The starting design is a 93-residue minibinder that lays an extended N-terminal loop across the target's strands and sets its helices against the neighbouring helices and loops. The target is a Synechococcales protein containing a calcium/calmodulin-dependent protein kinase II association domain. Every structure and outcome here is computed, and none comes from an assay.

Target sequence: MAHSERDREILHLNQTLLDSVVRGDWSTYADLCSDDLTCFEAETNGLLVEGLPFHRYYFELPGGDGSPSPVTVTMARPHLRWIGDDGVVLSYTRLSQRLHNGDPITASCCETRIWHRQNGRWQQVHVHRS

Starting binder: SFDPAFYQPSQAMLDAFTVIFTGPFKGLDDMFKVLEKELPKIKNKDDIRQLLVVVQLRYDMPVDDYKKLVKYVADNNLTAKEVVKQVEKILNQ

Predicted structure:
């Protein structure tokens, strides 16, 4: 039920990563990811994509829906599965909220992100979105 | 700003992603022939934006050319075919 201190550290890093996407902050996002980050995304059609360049090209697009309203991203019911002291599988429902013509709209998806600590530094090494 | 939870790719874009990402193309002409059926089906703005990303992933244009292409596509509401033609133009410079 309650999160431990080490859980809260990972949740903070992951929230920072999520906020960097909606803010368009590539430098923060990239610092939190390994160079060889792997991902499955909805649009990759079941194909594994490797490397930060795929992610960078999204940050170089103008806003996706053209909405002027800020997007808020929340992790619903996050679960952490620790693998020793230096690995964690973080799973949650991603809730994204914005305004459309003054009315709130919400989208959701499932995300699993794997964080790994190497040389005292935590980085996301894998994300699976469905 | 873009948020992936709001993006639902069309089947045409999913098929195009697979072709562009995995195809053993020797040049752009070969890719265009394979994509001939799929490109006209890619019509919405979010799929066009995704097409830019996967084409850039495949061909890795210089960053300044990619940024100019992204702006040009948005300013002129290019179709998927027109996007691929602009990529060809840039890569043959």
């Amino acid at each position: 039920m309650a999160h431990s201190e080490r859980d809260r550290e990972i949740l903070h890093l992951n929230q920072t990563l999520l906020d960097s996407v909606v803010r368009g902050d590539w430098s923060t996002y990239a610092d939190l990811c390994s160079d060889d980050l792997t991902c499955f995304e909805a649009e990759t059609n079941g194909l594994l994509v490797e490397g930060l360049p795929f992610h960078r090209y999204y940050f170089e697009l103008p806003g996706g829906d053209g909405s002027p309203s800020p997007v808020t991203v929340t992790m619903a019911r996050p679960h952490l599965r620790w693998i020793g002291d230096d690995g964690v599988v973080l799973s949650y429902t991603r809730l994204s909220q914005r305004l459309h013509n003054g009315d709130p709209i919400t989208a959701s998806c499932c995300e699993t992100r794997i964080w790994h600590r190497q040389n005292g530094r935590w980085q996301q090494v894998h994300v699976h979105r469905s | 700003s873009f948020d992936p939870a709001f993006y639902q790719p069309s089947q045409a874009m999913l098929d195009a992603f697979t072709v562009i990402f995995t195809g053993p193309f020797k040049g752009l002409d070969d890719m265009f022939k394979v994509l001939e059926k799929e490109l006209p089906k890619i019509k919405n703005k979010d799929d066009i934006r995704q097409l830019l990303v996967v084409v850039q992933l495949r061909y890795d244009m210089p960053v300044d050319d990619y940024k100019k292409l992204v702006k040009y596509v948005a300013d002129n509401n290019l179709t998927a075919k027109e996007v691929v033609k602009q990529v060809e133009k840039i890569l043959n410079q």

In the binder's loop, Asp3 forms a salt bridge with target Arg94, and Phe6 lies across the strands. The binder's first helix meets target Glu43, Asn45 and Leu47, while its third and fourth helices face the target's stretch from Phe54 to Gly64. Each candidate is built from and compared with the reference, meaning the best design so far.

In the model, does Tyr66→Phe tighten or loosen the complex? It loosens it greatly. In the binder's fourth helix, Tyr66 rests against target Tyr57 and Glu60 and hydrogen-bonds to the Tyr57 backbone. Phenylalanine keeps the ring but lacks the hydroxyl, so that bond probably matters, although the candidate has no reliable pose to inspect.

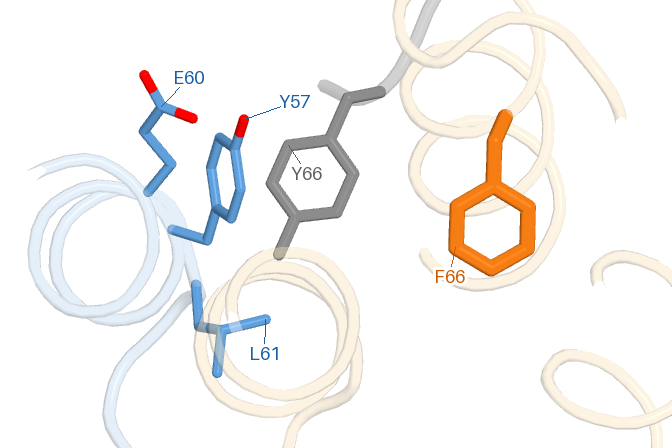
Tyr66→Phe is overlaid on the reference pose, with the old side chain gray, the new one orange and target Tyr57, Glu60 and Leu61 blue. Only one of the repeated predictions is pictured each time, with dashes for its possible hydrogen bonds; the text goes by what most predictions agree on, which may be fewer bonds.

Would Arg49→Gln be a gain or a loss for predicted binding? A large loss. From the third helix, binder Arg49 touches target Leu61 and Gly64 and hydrogen-bonds to the Pro62 backbone. The shorter, neutral glutamine may not engage that loop as well, but its placement is uncertain.

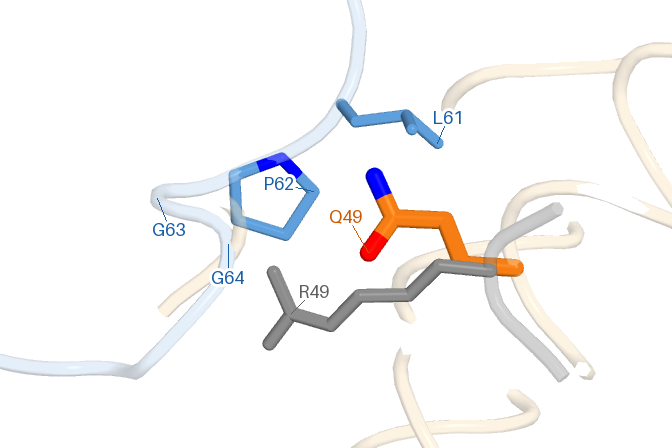
Arg49→Gln is overlaid on the reference pose beside target Leu61 to Gly64.

Does Gln50→Val + Leu57→Val lose or gain computed affinity? It gains a great deal and becomes the reference. Both changes lie in the binder's third helix. Position 50 gives up its contact and hydrogen bond with target Tyr58 but keeps Glu43, while position 57 leaves target Tyr57 and keeps Phe54.

Elsewhere, binder Phe2 reaches target Leu61, the backbone of binder Met61 bonds to target Tyr57, and binder Phe17 leaves target Phe54. The smaller side chains may let the partners settle together more comfortably, though neither valine can be credited alone.

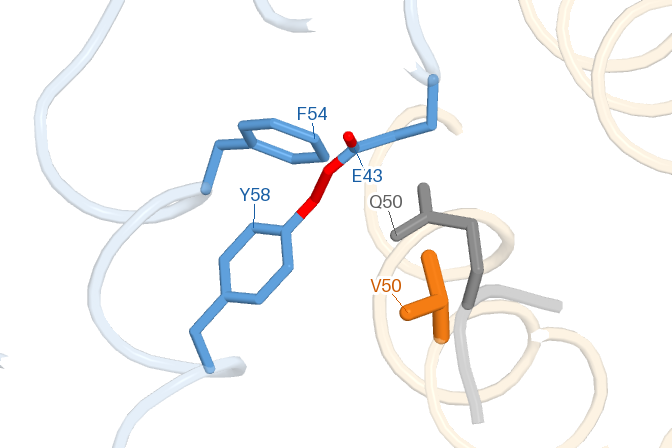
Gln50→Val is shown with target Glu43, Phe54 and Tyr58.

With Gln56→Met + Val70→Leu, would modelled binding suffer? Yes, it would. Binder Met56 touches target Tyr57 as the glutamine does, and Leu70, in the fourth helix, presses on target Glu60 and Leu61, which the valine only grazes. Nearby packing shifts, and binder Asp60 loses its hydrogen bond to target Tyr57. The added hydrophobic contact may not repay that loss.

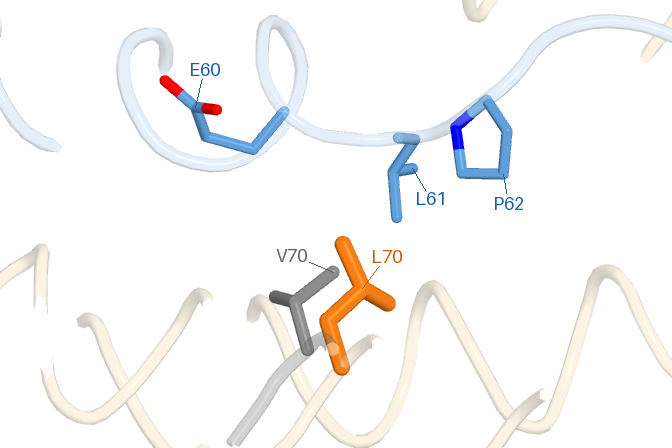
Val70→Leu is shown with target Glu60, Leu61 and Pro62.

Does Gln56→Gly make the modelled complex tighter or looser? Much looser, with no dependable pose. Glycine removes the side chain that lies against target Tyr57, and its flexibility may also destabilize the binder's third helix.

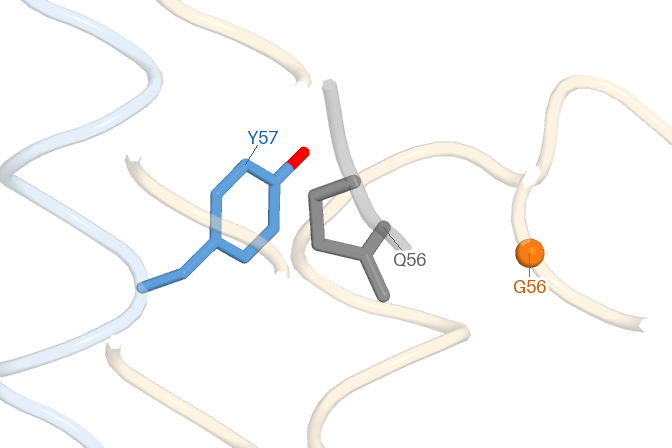
Gln56→Gly is overlaid on the reference pose beside target Tyr57.

Is Arg49→Met a predicted gain or loss? A heavy loss. Methionine touches target Leu61 but cannot donate the arginine's hydrogen bond to the Pro62 backbone. Binder Val53 also loses target Tyr58 and Leu61, and binder Gln56 loses target Tyr57, suggesting that the arginine helps seat the whole helix.

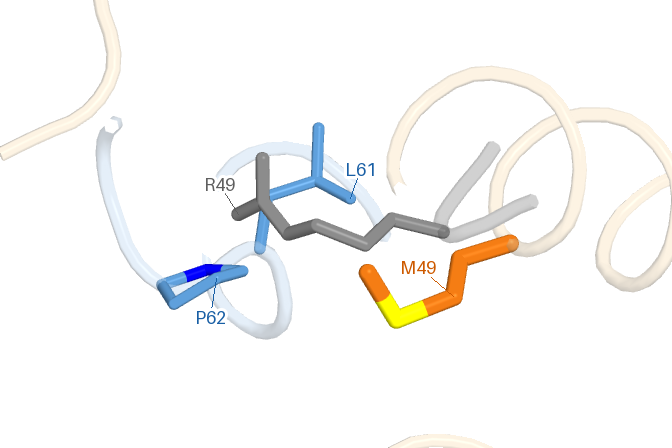
Arg49→Met is shown in the new pose with target Leu61 and Pro62.

Relative to the reference, does Arg49→Pro lose or gain predicted affinity? It loses a great deal. Proline likewise trades the hydrogen bond for contact with target Leu61, and binder Val53 and Gln56 shed the same contacts. Proline can strain a helix, but the resemblance to methionine points to the missing arginine as a shared cause.

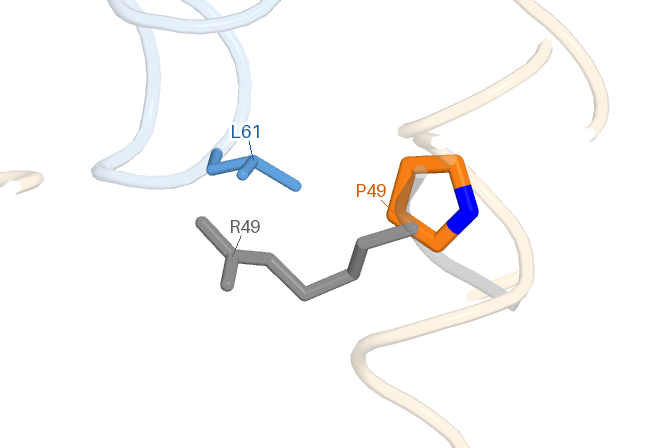
Arg49→Pro is shown in the new pose with target Leu61.

If Phe6→Ser were made, would computed binding suffer? Yes, severely, and the model finds no convincing pose. The binder's ring spans target Ser96, Arg98, Ile105, Thr106 and Ala107, a surface that small, polar serine probably cannot cover.

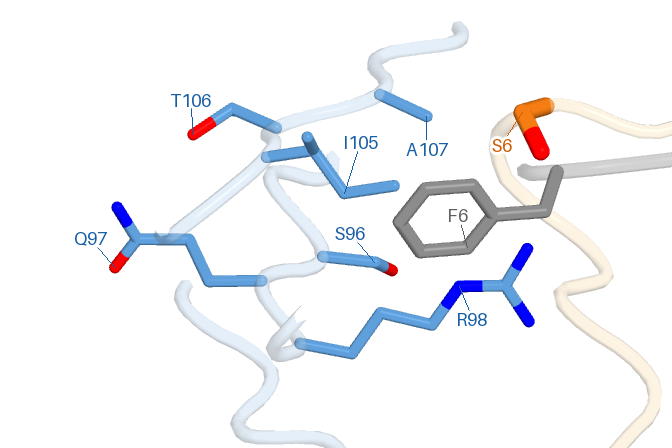
Phe6→Ser is overlaid on the reference pose near target Ser96, Arg98 and Ile105 to Ala107.

Does Pro4→Asp + Arg49→Tyr tighten or loosen the predicted complex? It loosens it sharply. Binder Pro4 rests against target Arg94 and Arg129, where an aspartate could in principle pair with a positive charge. However, the candidate gives up both the proline's rigidity and the bond from binder Arg49 to target Pro62. Its pose is unreliable, and the two effects cannot be separated.

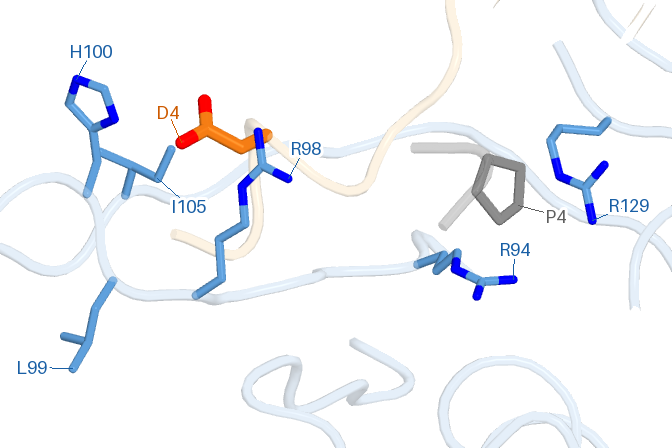
Pro4→Asp is overlaid on the reference pose near target Arg94, Arg98 and Arg129.

Would Val63→Ile be a gain or a loss for modelled binding? A gain, and it joins Val50 and Val57 in the new reference. In the binder's fourth helix, Val63 touches target Arg56, whereas isoleucine, one carbon larger, also reaches target Tyr57. That extra packing plausibly explains the improvement. Meanwhile, binder Arg49 exchanges its bond to target Pro62 for contact with Gly64.

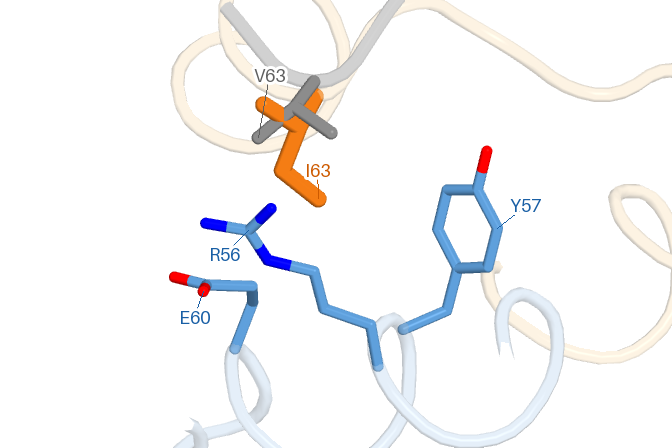
Val63→Ile is shown with target Arg56, Tyr57 and Glu60.

Does Lys67→Arg lose or gain affinity in the model? It loses heavily. Binder Lys67, in the fourth helix, lies against target Glu60 and near the positive charge of target Arg56. A bulkier positive group may fit poorly there, but without a trustworthy pose the cause remains open.

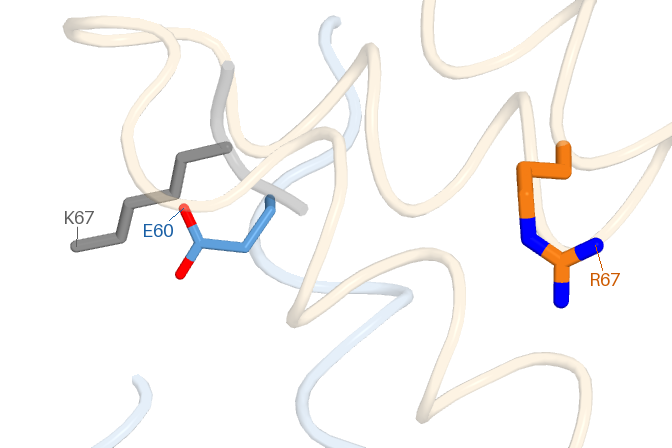
Lys67→Arg is overlaid on the reference pose beside target Glu60.

Would predicted binding suffer with Pro4→Trp? Yes. Tryptophan touches target Glu41 instead of Arg94 and Arg129. Binder Asp3 loses its links to target Arg94 and Ser96 and pairs with Arg98, while binder Ser1 loses its bond to target Val22. Replacing the compact proline appears to pull the loop out of its preferred position.

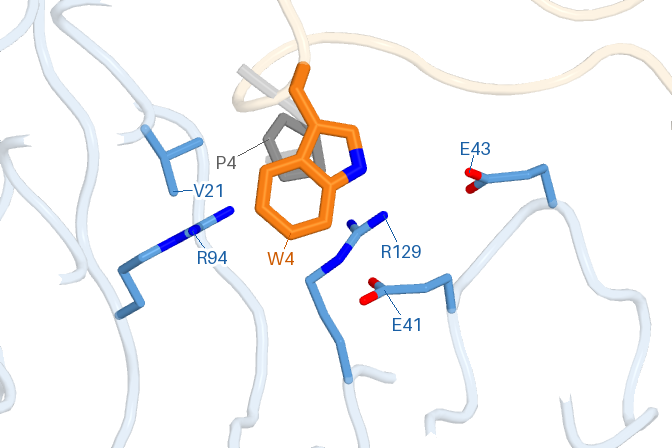
Pro4→Trp is shown with target Glu41, Arg94 and Arg129.

In the model, does Met13→Tyr tighten or loosen the complex? It loosens it greatly. Met13, in the binder's first helix, only brushes target Glu43, and tyrosine makes fuller contact. Yet binder Asp60 loses its bond to target Tyr57, and binder Arg49 moves from target Gly64 to Leu61. These shifts may contribute, but the local contact does not explain so large a drop.

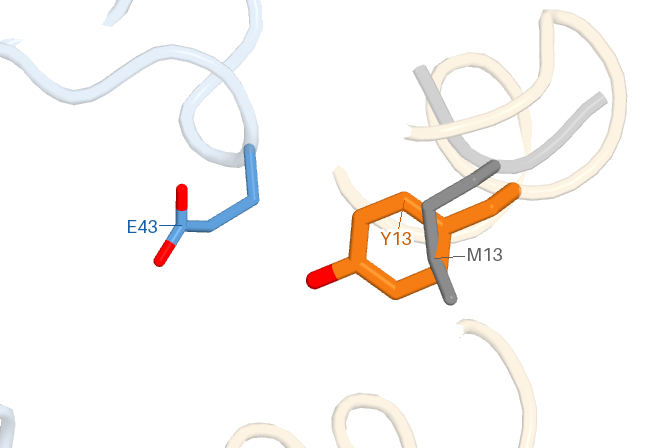
Met13→Tyr is shown with target Glu43.

Is Phe2→Val a gain or a loss for computed binding? A large loss, leaving the binder's position uncertain. From the N-terminal loop, Phe2 reaches target Tyr58 and Leu61. Valine is also hydrophobic but is probably too short to do the same.

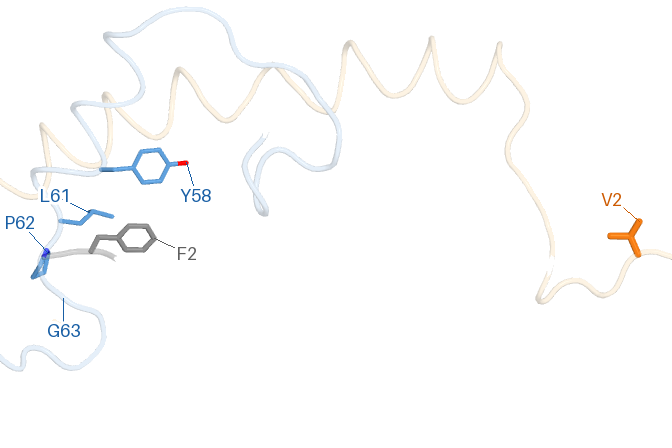
Phe2→Val is overlaid on the reference pose near target Tyr58 and Leu61.

Does Tyr66→Phe + Lys71→Arg lose or gain predicted affinity? It loses a great deal and yields no reliable pose. Binder Lys71, in the fourth helix, has no lasting contact with the target. The missing hydroxyl bond to target Tyr57 is the likelier cause, since Tyr66→Phe alone also harms the starting design.

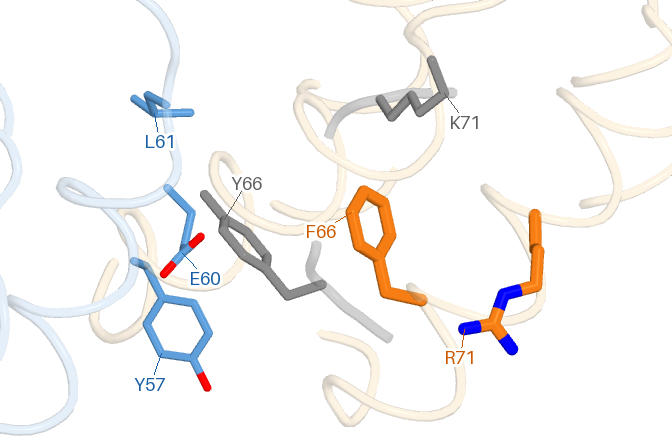
Tyr66→Phe + Lys71→Arg is overlaid on the reference pose with target Tyr57, Glu60 and Leu61.

If Phe6→Tyr + Gln56→His were made, would modelled binding suffer? Yes, badly. One change adds a hydroxyl to the ring lying on the target's strands, and the other puts a rigid ring beside target Tyr57. Either could disturb a close fit, but the pose is too uncertain to say which.

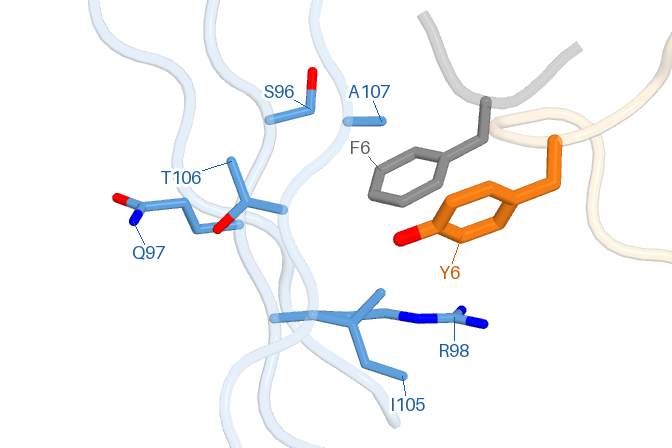
Phe6→Tyr is shown with target Ser96, Arg98 and Ile105 to Ala107.

The best design overall carries Gln50→Val + Leu57→Val + Val63→Ile. It is predicted to bind far better than the start, and its interface is modelled with confidence.

Final binder: SFDPAFYQPSQAMLDAFTVIFTGPFKGLDDMFKVLEKELPKIKNKDDIRVLLVVVQVRYDMPIDDYKKLVKYVADNNLTAKEVVKQVEKILNQ

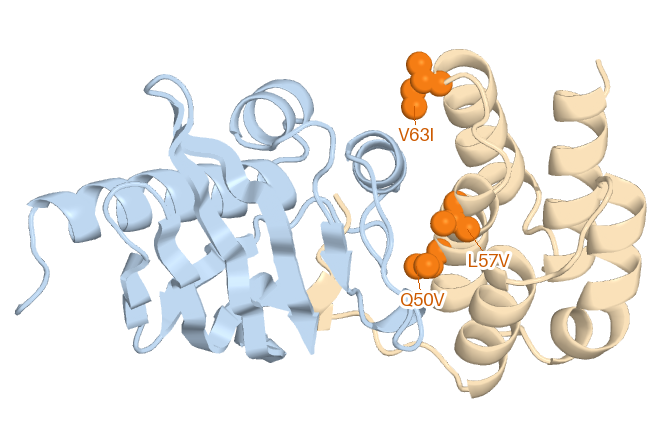
The final complex shows the target in pale blue and the binder in pale orange, with the changed side chains as orange spheres.

The predictions favor a binder that holds the target's strands with its loop and surrounds target Tyr57 with its helices. In the loop, that means phenylalanines at 2 and 6, proline at 4, and Asp3 paired with target Arg94. Around target Tyr57, it means packing from binder Val53, Gln56 and Ile63, plus hydrogen bonds from Asp60, the Met61 backbone and the Tyr66 hydroxyl. Compact valines at binder positions 50 and 57 are favored as a pair, and position 49 prefers arginine, which in the final model bonds to the backbone of target Gly64. Binder Leu14, Phe17, Thr18 and Phe21 cover the target's Glu43 to Leu47 region, though no candidate tests them.

The predictions argue against shrinking the loop's aromatic residues, removing the hydrogen-bond donors at 49 and 66, adding large rings at 4 or 13, and placing glycine at 56 or arginine at 67. Extra packing tends not to pay when it costs an existing hydrogen bond to target Tyr57.